# Designing a nanobody against a CopG family regulator

The binder covers a patch of a CopG family transcriptional regulator where a helical stretch, with two glutamates on its surface, leads through a short loop into a strand. Charged side chains, nonpolar groups and exposed backbone all lie close together here.

Target sequence: MNRKIGIVGIIVAERNKNAPLVNQILSEHAEIILARMGIPQKETDTGFISLFVEGNTDRIGSLTGKLGMIKGVTVKSLLISEKEKK

Starting nanobody: QVQLVETGGGLVQTGGSLRLSCKASGRTSSILIMGWFRQAPGKERDFVAKIYVGTGRITYADSVKGRFTISRDNASNMVYLLMNNLKPEDTAVYYCAAVVSRRINPYVELIRKYWGQGTQVTVSS

Here is the predicted structure of the unmutated complex.
């Protein structure tokens, strides 16, 4: 009912350490992810991930909330409400 | 492409049991999640159960915990939903679903959902 569509940006510091849990959380939320792009930056051991998402507010909130609880992971989202289509 | 076909629906009395089956075919090696949803007349499609293919982790909707069991046969690409202690409220069309990954290049992955045709489950009082 309360469906959102948008973009989630994720910066993963200490990528070698944090990437396994980040990837696990992304896999657990695959049903709301339409597309994923990931680029490593080796010089700083940092990963950059962008997602296109579409799903209910609770599921998107679960994704961003769980990612945000990881020390060294920054998450920002840009979401709009998806109107019902006929 | 992934095709999903459900079987096992039918009419059953309250307290009875049914087992739904879903056969996945096509590019099944890229399936990330398989699961079951249901839709009662006049209602939105509701989550029932899912299984993560890689880890085997399972999640259930609260309304079916303890009564329904999802399982998967890796060799045959089958997923099952064993429904015990059925209630009239469980009456719905049950849909098998798959979440599938398609990696375009080393940096970009697309994720797509596929649905079966649905199978009717009717629980009489």
């Amino acid at each position: 009912m309360n469906r959102k569509i948008g973009i989630v940006g994720i910066i993963v510091a200490e990528r070698n350490k944090n990437a396994p849990l980040v990837n696990q959380i992304l896999s657990e939320h695959a049903e709301i992810i339409l597309a994923r792009m990931g680029i490593p930056q080796k010089e700083t051991d940092t990963g950059f991930i962008s997602l296109f998402v579409e799903g209910n507010t609770d599921r998107i909130g679960s994704l961003t909330g769980k990612l945000g609880m990881i020390k060294g992971v920054t998450v920002k989202s840009l979401l709009i409400s998806e109107k019902e289509k006929k | 492409q992934v095709q999903l076909v459900e079987t096992g629906g039918g009419l059953v009395q309250t307290g009875g049991s049914l087992r739904l089956s879903c056969k996945a075919s096509g590019r099944t090696s890229s399936i990330l999640i398989m699961g079951w949803f249901r839709q009662a007349p006049g209602k939105e499609r509701d989550f029932v159960a899912k299984i993560y293919v890689g880890t085997g982790r399972i999640t259930y909707a609260d309304s079916v915990k303890g009564r329904f069991t999802i399982s998967r046969d890796n060799a045959s690409n089958m997923v099952y939903l064993l429904m015990n202690n059925l209630k009239p409220e469980d009456t719905a069309v049950y849909y098998c679903a798959a979440v599938v990954s398609r990696r375009i290049n080393p940096y970009v992955e697309l994720i797509r959902k596929y649905w079966g045709q649905g199978t009717q489950v009717t629980v009489s009082s």

Numbering is sequential along each chain, not by an antibody scheme. All structures and binding changes here are computed from modelled interfaces, not measured.

Initially, the binder's CDR2 faces target E28 and E31, while CDR3 forms backbone hydrogen bonds with target L34, R36 and G38. Each mutant is compared with the working design, the best so far. Replacements are always in the binder.

## 1. Position 50

The replacement is K to R at position 50, in CDR2. The lysine forms a salt bridge with target E31 and lies near the like-charged target R59. Predicted affinity is about unchanged, and lysine stays. Arginine keeps both relationships and rests against E31, so the two cations seem interchangeable.

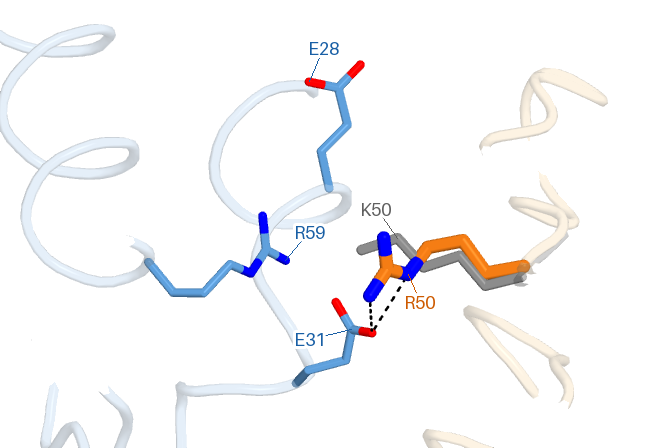
K to R at position 50 beside target E28, E31 and R59, with the old side chain gray, the new one orange and target residues blue. The close-ups each come from a single predicted structure, whose polar contacts are dashed; a bond that most other predictions lack is treated as absent in the text.

## 2. Positions 29, 32, 33 and 99

CDR1 receives S to F at position 29, L to D at 32 and I to T at 33, and CDR3 receives V to I at 99. Binder S29 has no stable contact, L32 grazes target A30, binder I33 grazes A30 and E31, and V99 lies against both. The mutant is inferior by the score and is dropped. It cannot be placed reliably, and no single replacement can be blamed.

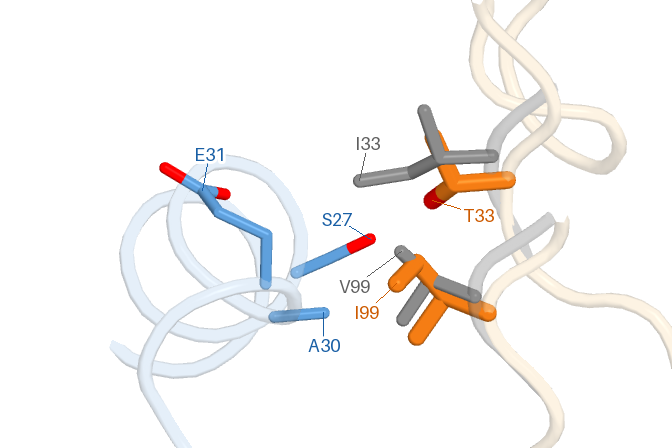
V to I at 99 and I to T at 33, with target S27, A30 and E31.

## 3. Position 52

Next comes Y to T at position 52, where the tyrosine leans on target E28 and hydrogen-bonds to its backbone. This is predicted to strengthen binding and enters the working design. Threonine only brushes target S27 and E28, but binder L32 and I33 now settle onto target A30, and binder T55 onto target Q24. The smaller residue may let its neighbors approach the helix.

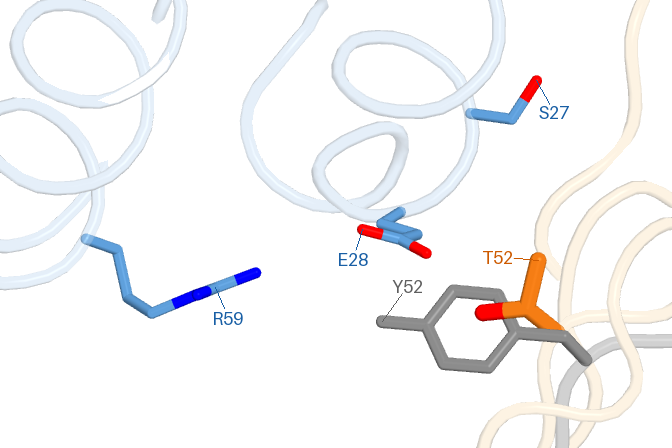
Y to T at 52, with target S27, E28 and R59.

## 4. Position 33

This mutant carries I to T at position 33, whose isoleucine rests on target A30. Predicted affinity falls sharply, and isoleucine stays. No dependable pose emerges, but a smaller, polar side chain plausibly covers the alanine's methyl group poorly.

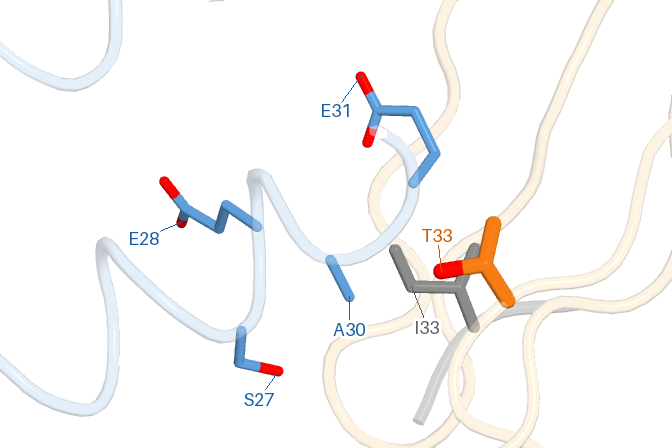
I to T at 33, with target S27, E28, A30 and E31.

## 5. Positions 32 and 52

L to N at position 32 is paired with T to F at 52. The leucine contacts target A30, and the threonine skims S27 and E28. The pair is predicted to be very damaging and is discarded. The binding geometry is uncertain, and the two effects cannot be separated.

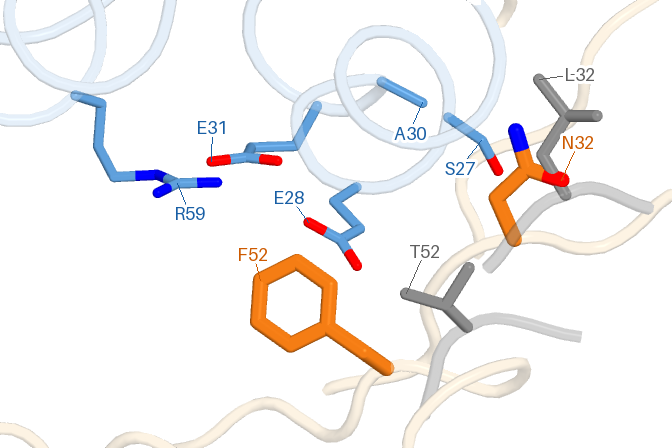
T to F at 52 and L to N at 32, with target S27, E28, A30, E31 and R59.

## 6. Positions 32, 99, 110 and 113

The replacements are L to V at position 32, V to L at 99, L to P at 110 and K to E at 113. Binder L32 and V99 cover target A30, V99 and K113 meet E31, and L110 grazes L34 and A35. K113 also hydrogen-bonds to the E31 backbone.

The mutant is far inferior by the score and is set aside without a trustworthy pose. Proline could distort the CDR3 backbone and glutamate could repel target E31, though neither is tested alone.

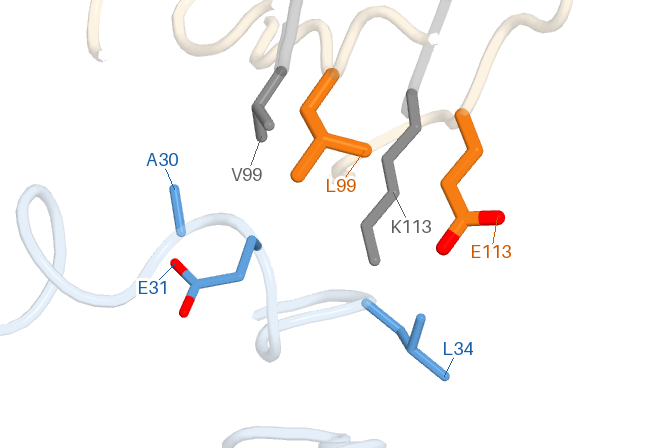
V to L at 99 and K to E at 113, with target A30, E31 and L34.

## 7. Positions 50, 107, 108 and 111

Here K to D at position 50 joins Y to T at 107, V to A at 108 and I to F at 111. Binder K50 pairs with target E31, Y107 bonds to G38 through the backbone, and V108 touches M37. Binder I111 lies against target I33 and L34, with a backbone bond to L34.

The set is predicted to weaken binding greatly and is rejected. With no reliable pose, repulsion between the aspartate and target E31 is only one possible cause.

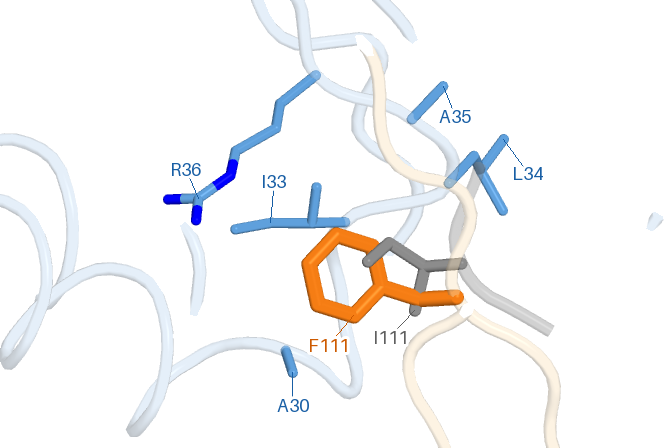
I to F at 111, with target A30, I33, L34, A35 and R36.

## 8. Positions 30, 33, 54 and 55

This mutant combines S to T at position 30, I to T at 33, G to L at 54 and T to S at 55. Binder S30 and G54 have no lasting contacts, while binder I33 meets target A30 and T55 meets Q24.

Predicted affinity drops steeply, so none is kept. Positions 30 and 54 still make no stable contact, T33 merely grazes target S27, and S55 grazes E28. Threonine at 33, already costly alone, may account for much of the loss.

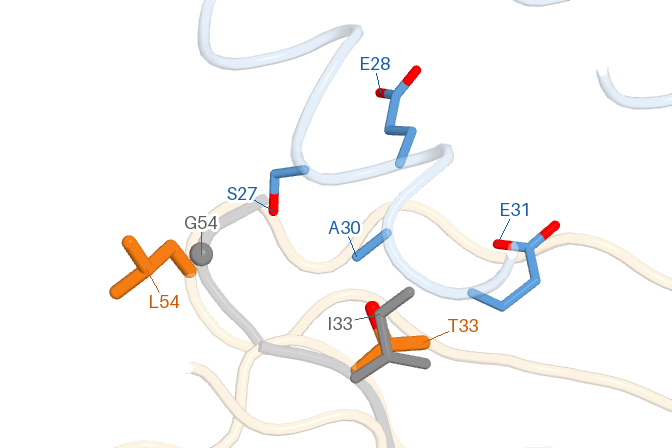
I to T at 33 and G to L at 54, with target S27, E28, A30 and E31.

## 9. Position 32

L to D at position 32 replaces a leucine that sits on target A30. It is predicted to be highly damaging, and leucine stays. Aspartate finds no stable partner. Binder I111 gains target A35, but binder I33, T55 and R57 lose their packing against target A30, Q24 and E28, respectively. The leucine probably helps seat both CDR1 and CDR2.

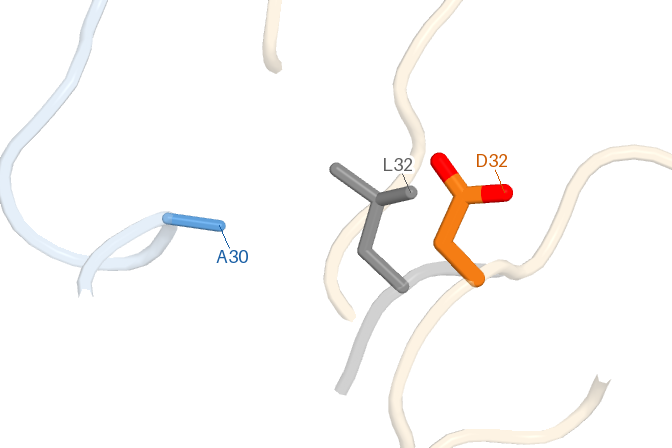
L to D at 32, with target A30.

## 10. Position 50

K to E at position 50 reverses the charge of the residue paired with target E31. The mutant is inferior by the score and is not adopted. Two carboxylates now lie close together, and binder R57 loses its salt bridge to target E28. Repulsion is the likely cause.

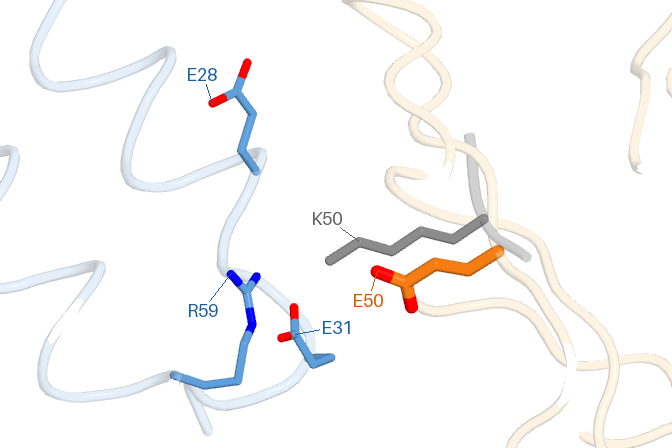
K to E at 50, with target E28, E31 and R59.

## 11. Positions 28, 54, 99 and 109

The replacements are T to G at position 28, G to I at 54, V to I at 99 and E to Q at 109. Binder T28 and G54 lack stable contacts, V99 covers target A30 and E31, and E109 shares a backbone bond with R36. Predicted affinity rises, and all four are carried forward.

Binder G28 remains out of contact, I54 brushes target Q24 and S27, and I99 and Q109 keep their predecessors' contacts. Binder T52 and T55 gain hydrogen bonds to target E28, while K50 loses its salt bridge and K113 its contacts with E31. A better hold on E28 may outweigh those losses, but no single replacement can take the credit.

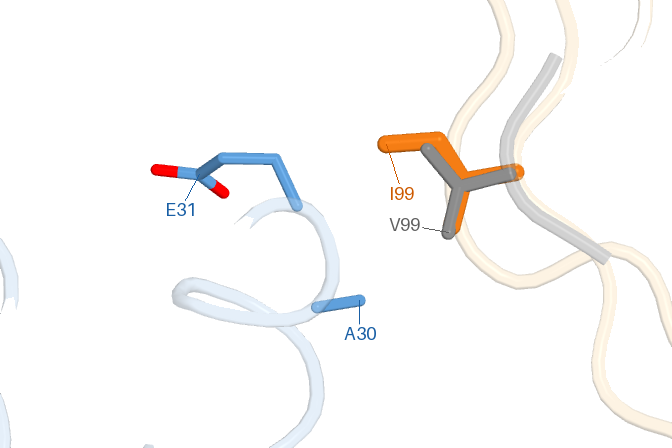
V to I at 99, with target A30 and E31.

## 12. Position 52

T to F at position 52 now appears alone. The threonine touches target S27 and E28 and hydrogen-bonds to E28. The replacement is predicted to be tolerated, without gain, so threonine stays. Phenylalanine rests on E28 without that bond, but binder K50 regains its salt bridge and binder I33 reaches target E31, perhaps compensating. An aromatic ring can therefore fit in this background.

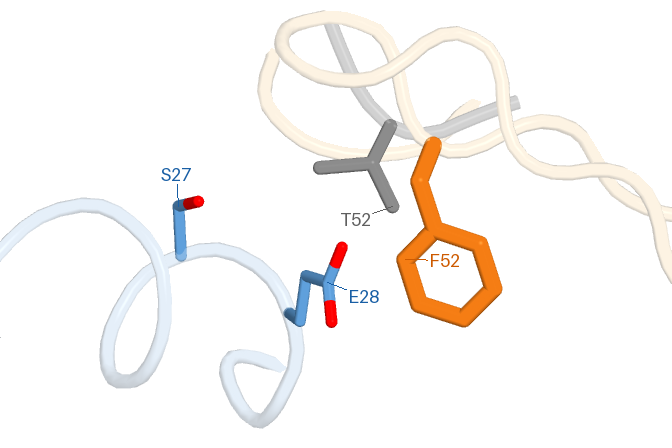
T to F at 52, with target S27 and E28.

## 13. Position 107

Y to D at position 107 alters a residue whose backbone bonds to target G38. This is predicted to weaken binding, and tyrosine is retained. The backbone bond survives, so the contacts do not explain the loss.

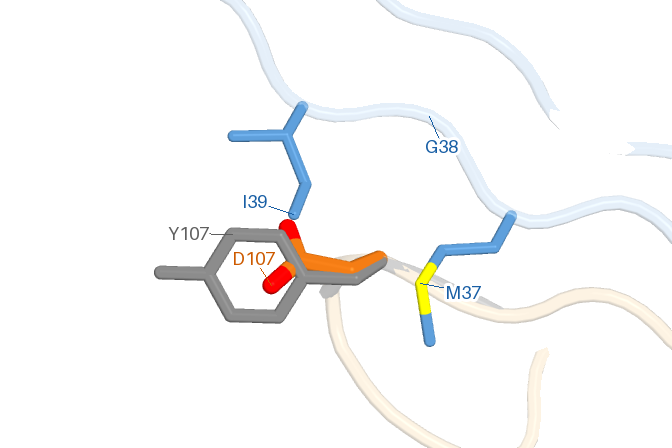
Y to D at 107, with target M37, G38 and I39.

## 14. Positions 30 and 111

S to T at position 30 accompanies I to Y at 111. The serine has no stable contact, while the isoleucine lies against target I33 and L34 and bonds to the L34 backbone. The mutant is superior by the score and becomes the working design.

Tyrosine keeps those contacts and adds target A30 and R36, although binder R112 loses its bond to the L34 backbone. Binder T30 stays uninvolved, so the ring bridging helix and strand is the likelier, though untested, source of the gain.

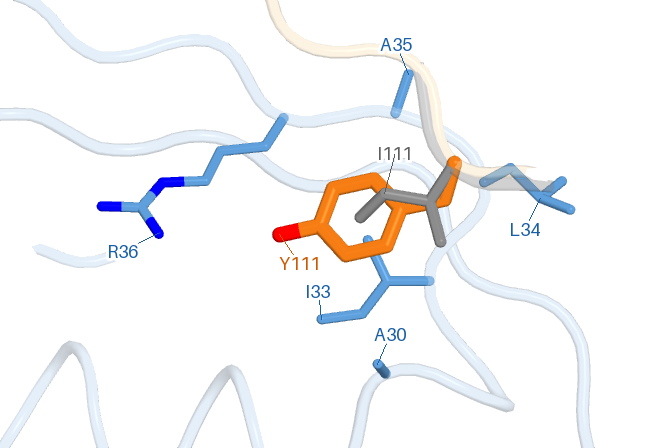
I to Y at 111, with target A30, I33, L34, A35 and R36.

## 15. Positions 99 and 111

I to V at position 99 is combined with Y to A at 111. The isoleucine covers target A30 and E31, and the tyrosine spans A30, I33, L34 and R36. Predicted affinity falls substantially, and both are rejected.

Valine preserves the contacts at 99, but alanine keeps only the backbone bond. Losing the ring probably costs more than is recovered by new contacts from binder L110 to target A35 and from K113 to E31.

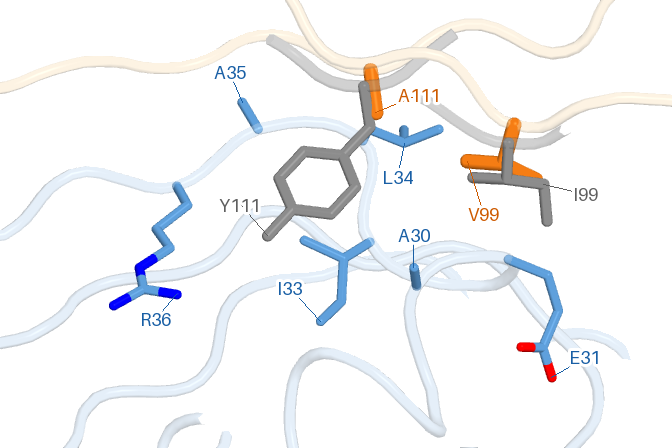
Y to A at 111 and I to V at 99, with target A30, E31, I33, L34, A35 and R36.

## 16. Positions 32 and 111

L to A at position 32 and Y to E at 111 change two residues touching target A30, the tyrosine also reaching the strand. The mutant is much inferior by the score and is discarded. Its pose is unresolved, but a loss of nonpolar cover around A30 is a plausible reason.

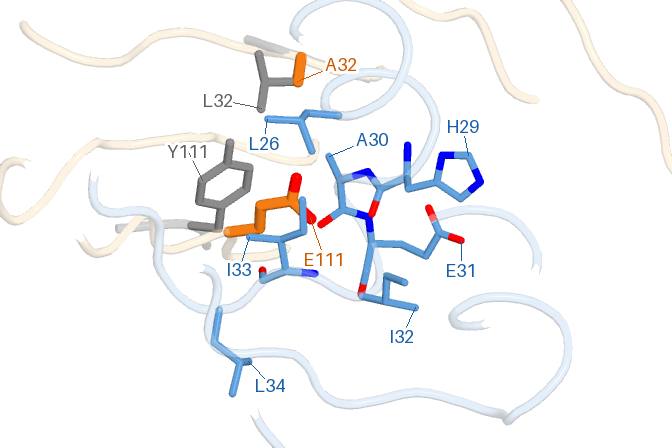
Y to E at 111 and L to A at 32, overlaid on the earlier design's pose, with target L26, H29, A30, E31, I32, I33 and L34.

## 17. Position 57

R to H at position 57 replaces an arginine that lies against target E28 and forms a salt bridge with it. The score is essentially level, and arginine stays. Histidine keeps the packing without the bridge, suggesting that this charge pair adds little.

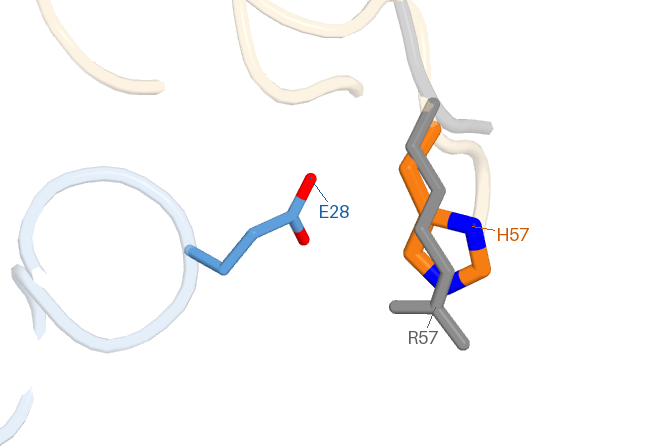
R to H at 57, with target E28.

## What this target wants from a binder

The best design is mutant 14, which is far superior to the start by the score and has a confidently predicted interface.

Final sequence: QVQLVETGGGLVQTGGSLRLSCKASGRGSTILIMGWFRQAPGKERDFVAKITVITGRITYADSVKGRFTISRDNASNMVYLLMNNLKPEDTAVYYCAAIVSRRINPYVQLYRKYWGQGTQVTVSS

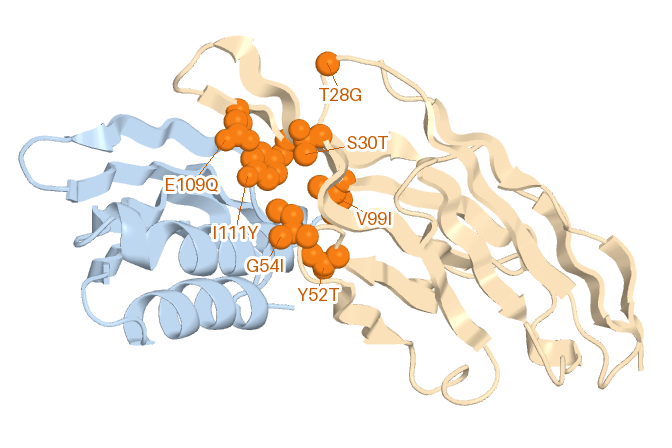
The final complex, with the target pale blue, the binder pale orange and side chains that differ from the start as orange spheres.

The predictions favor nonpolar cover over target A30, supplied by binder L32, I33 and I99. They also favor a large side chain at 111, where tyrosine reaches from A30 to the strand. Along that strand, binder positions 107, 109 and 111 bond through their backbones to target G38, R36 and L34, while V108 contacts M37.

Around target E28, the favored design offers hydrogen bonds from binder T52 and T55 and a salt bridge from R57, though phenylalanine at 52 or histidine at 57 does about as well. Lysine or arginine suits position 50, even without a lasting salt bridge.

The predictions argue against acidic residues at binder positions 32, 50 and 107, against threonine at 33 and, from combined replacements only, against alanine or glutamate at 111.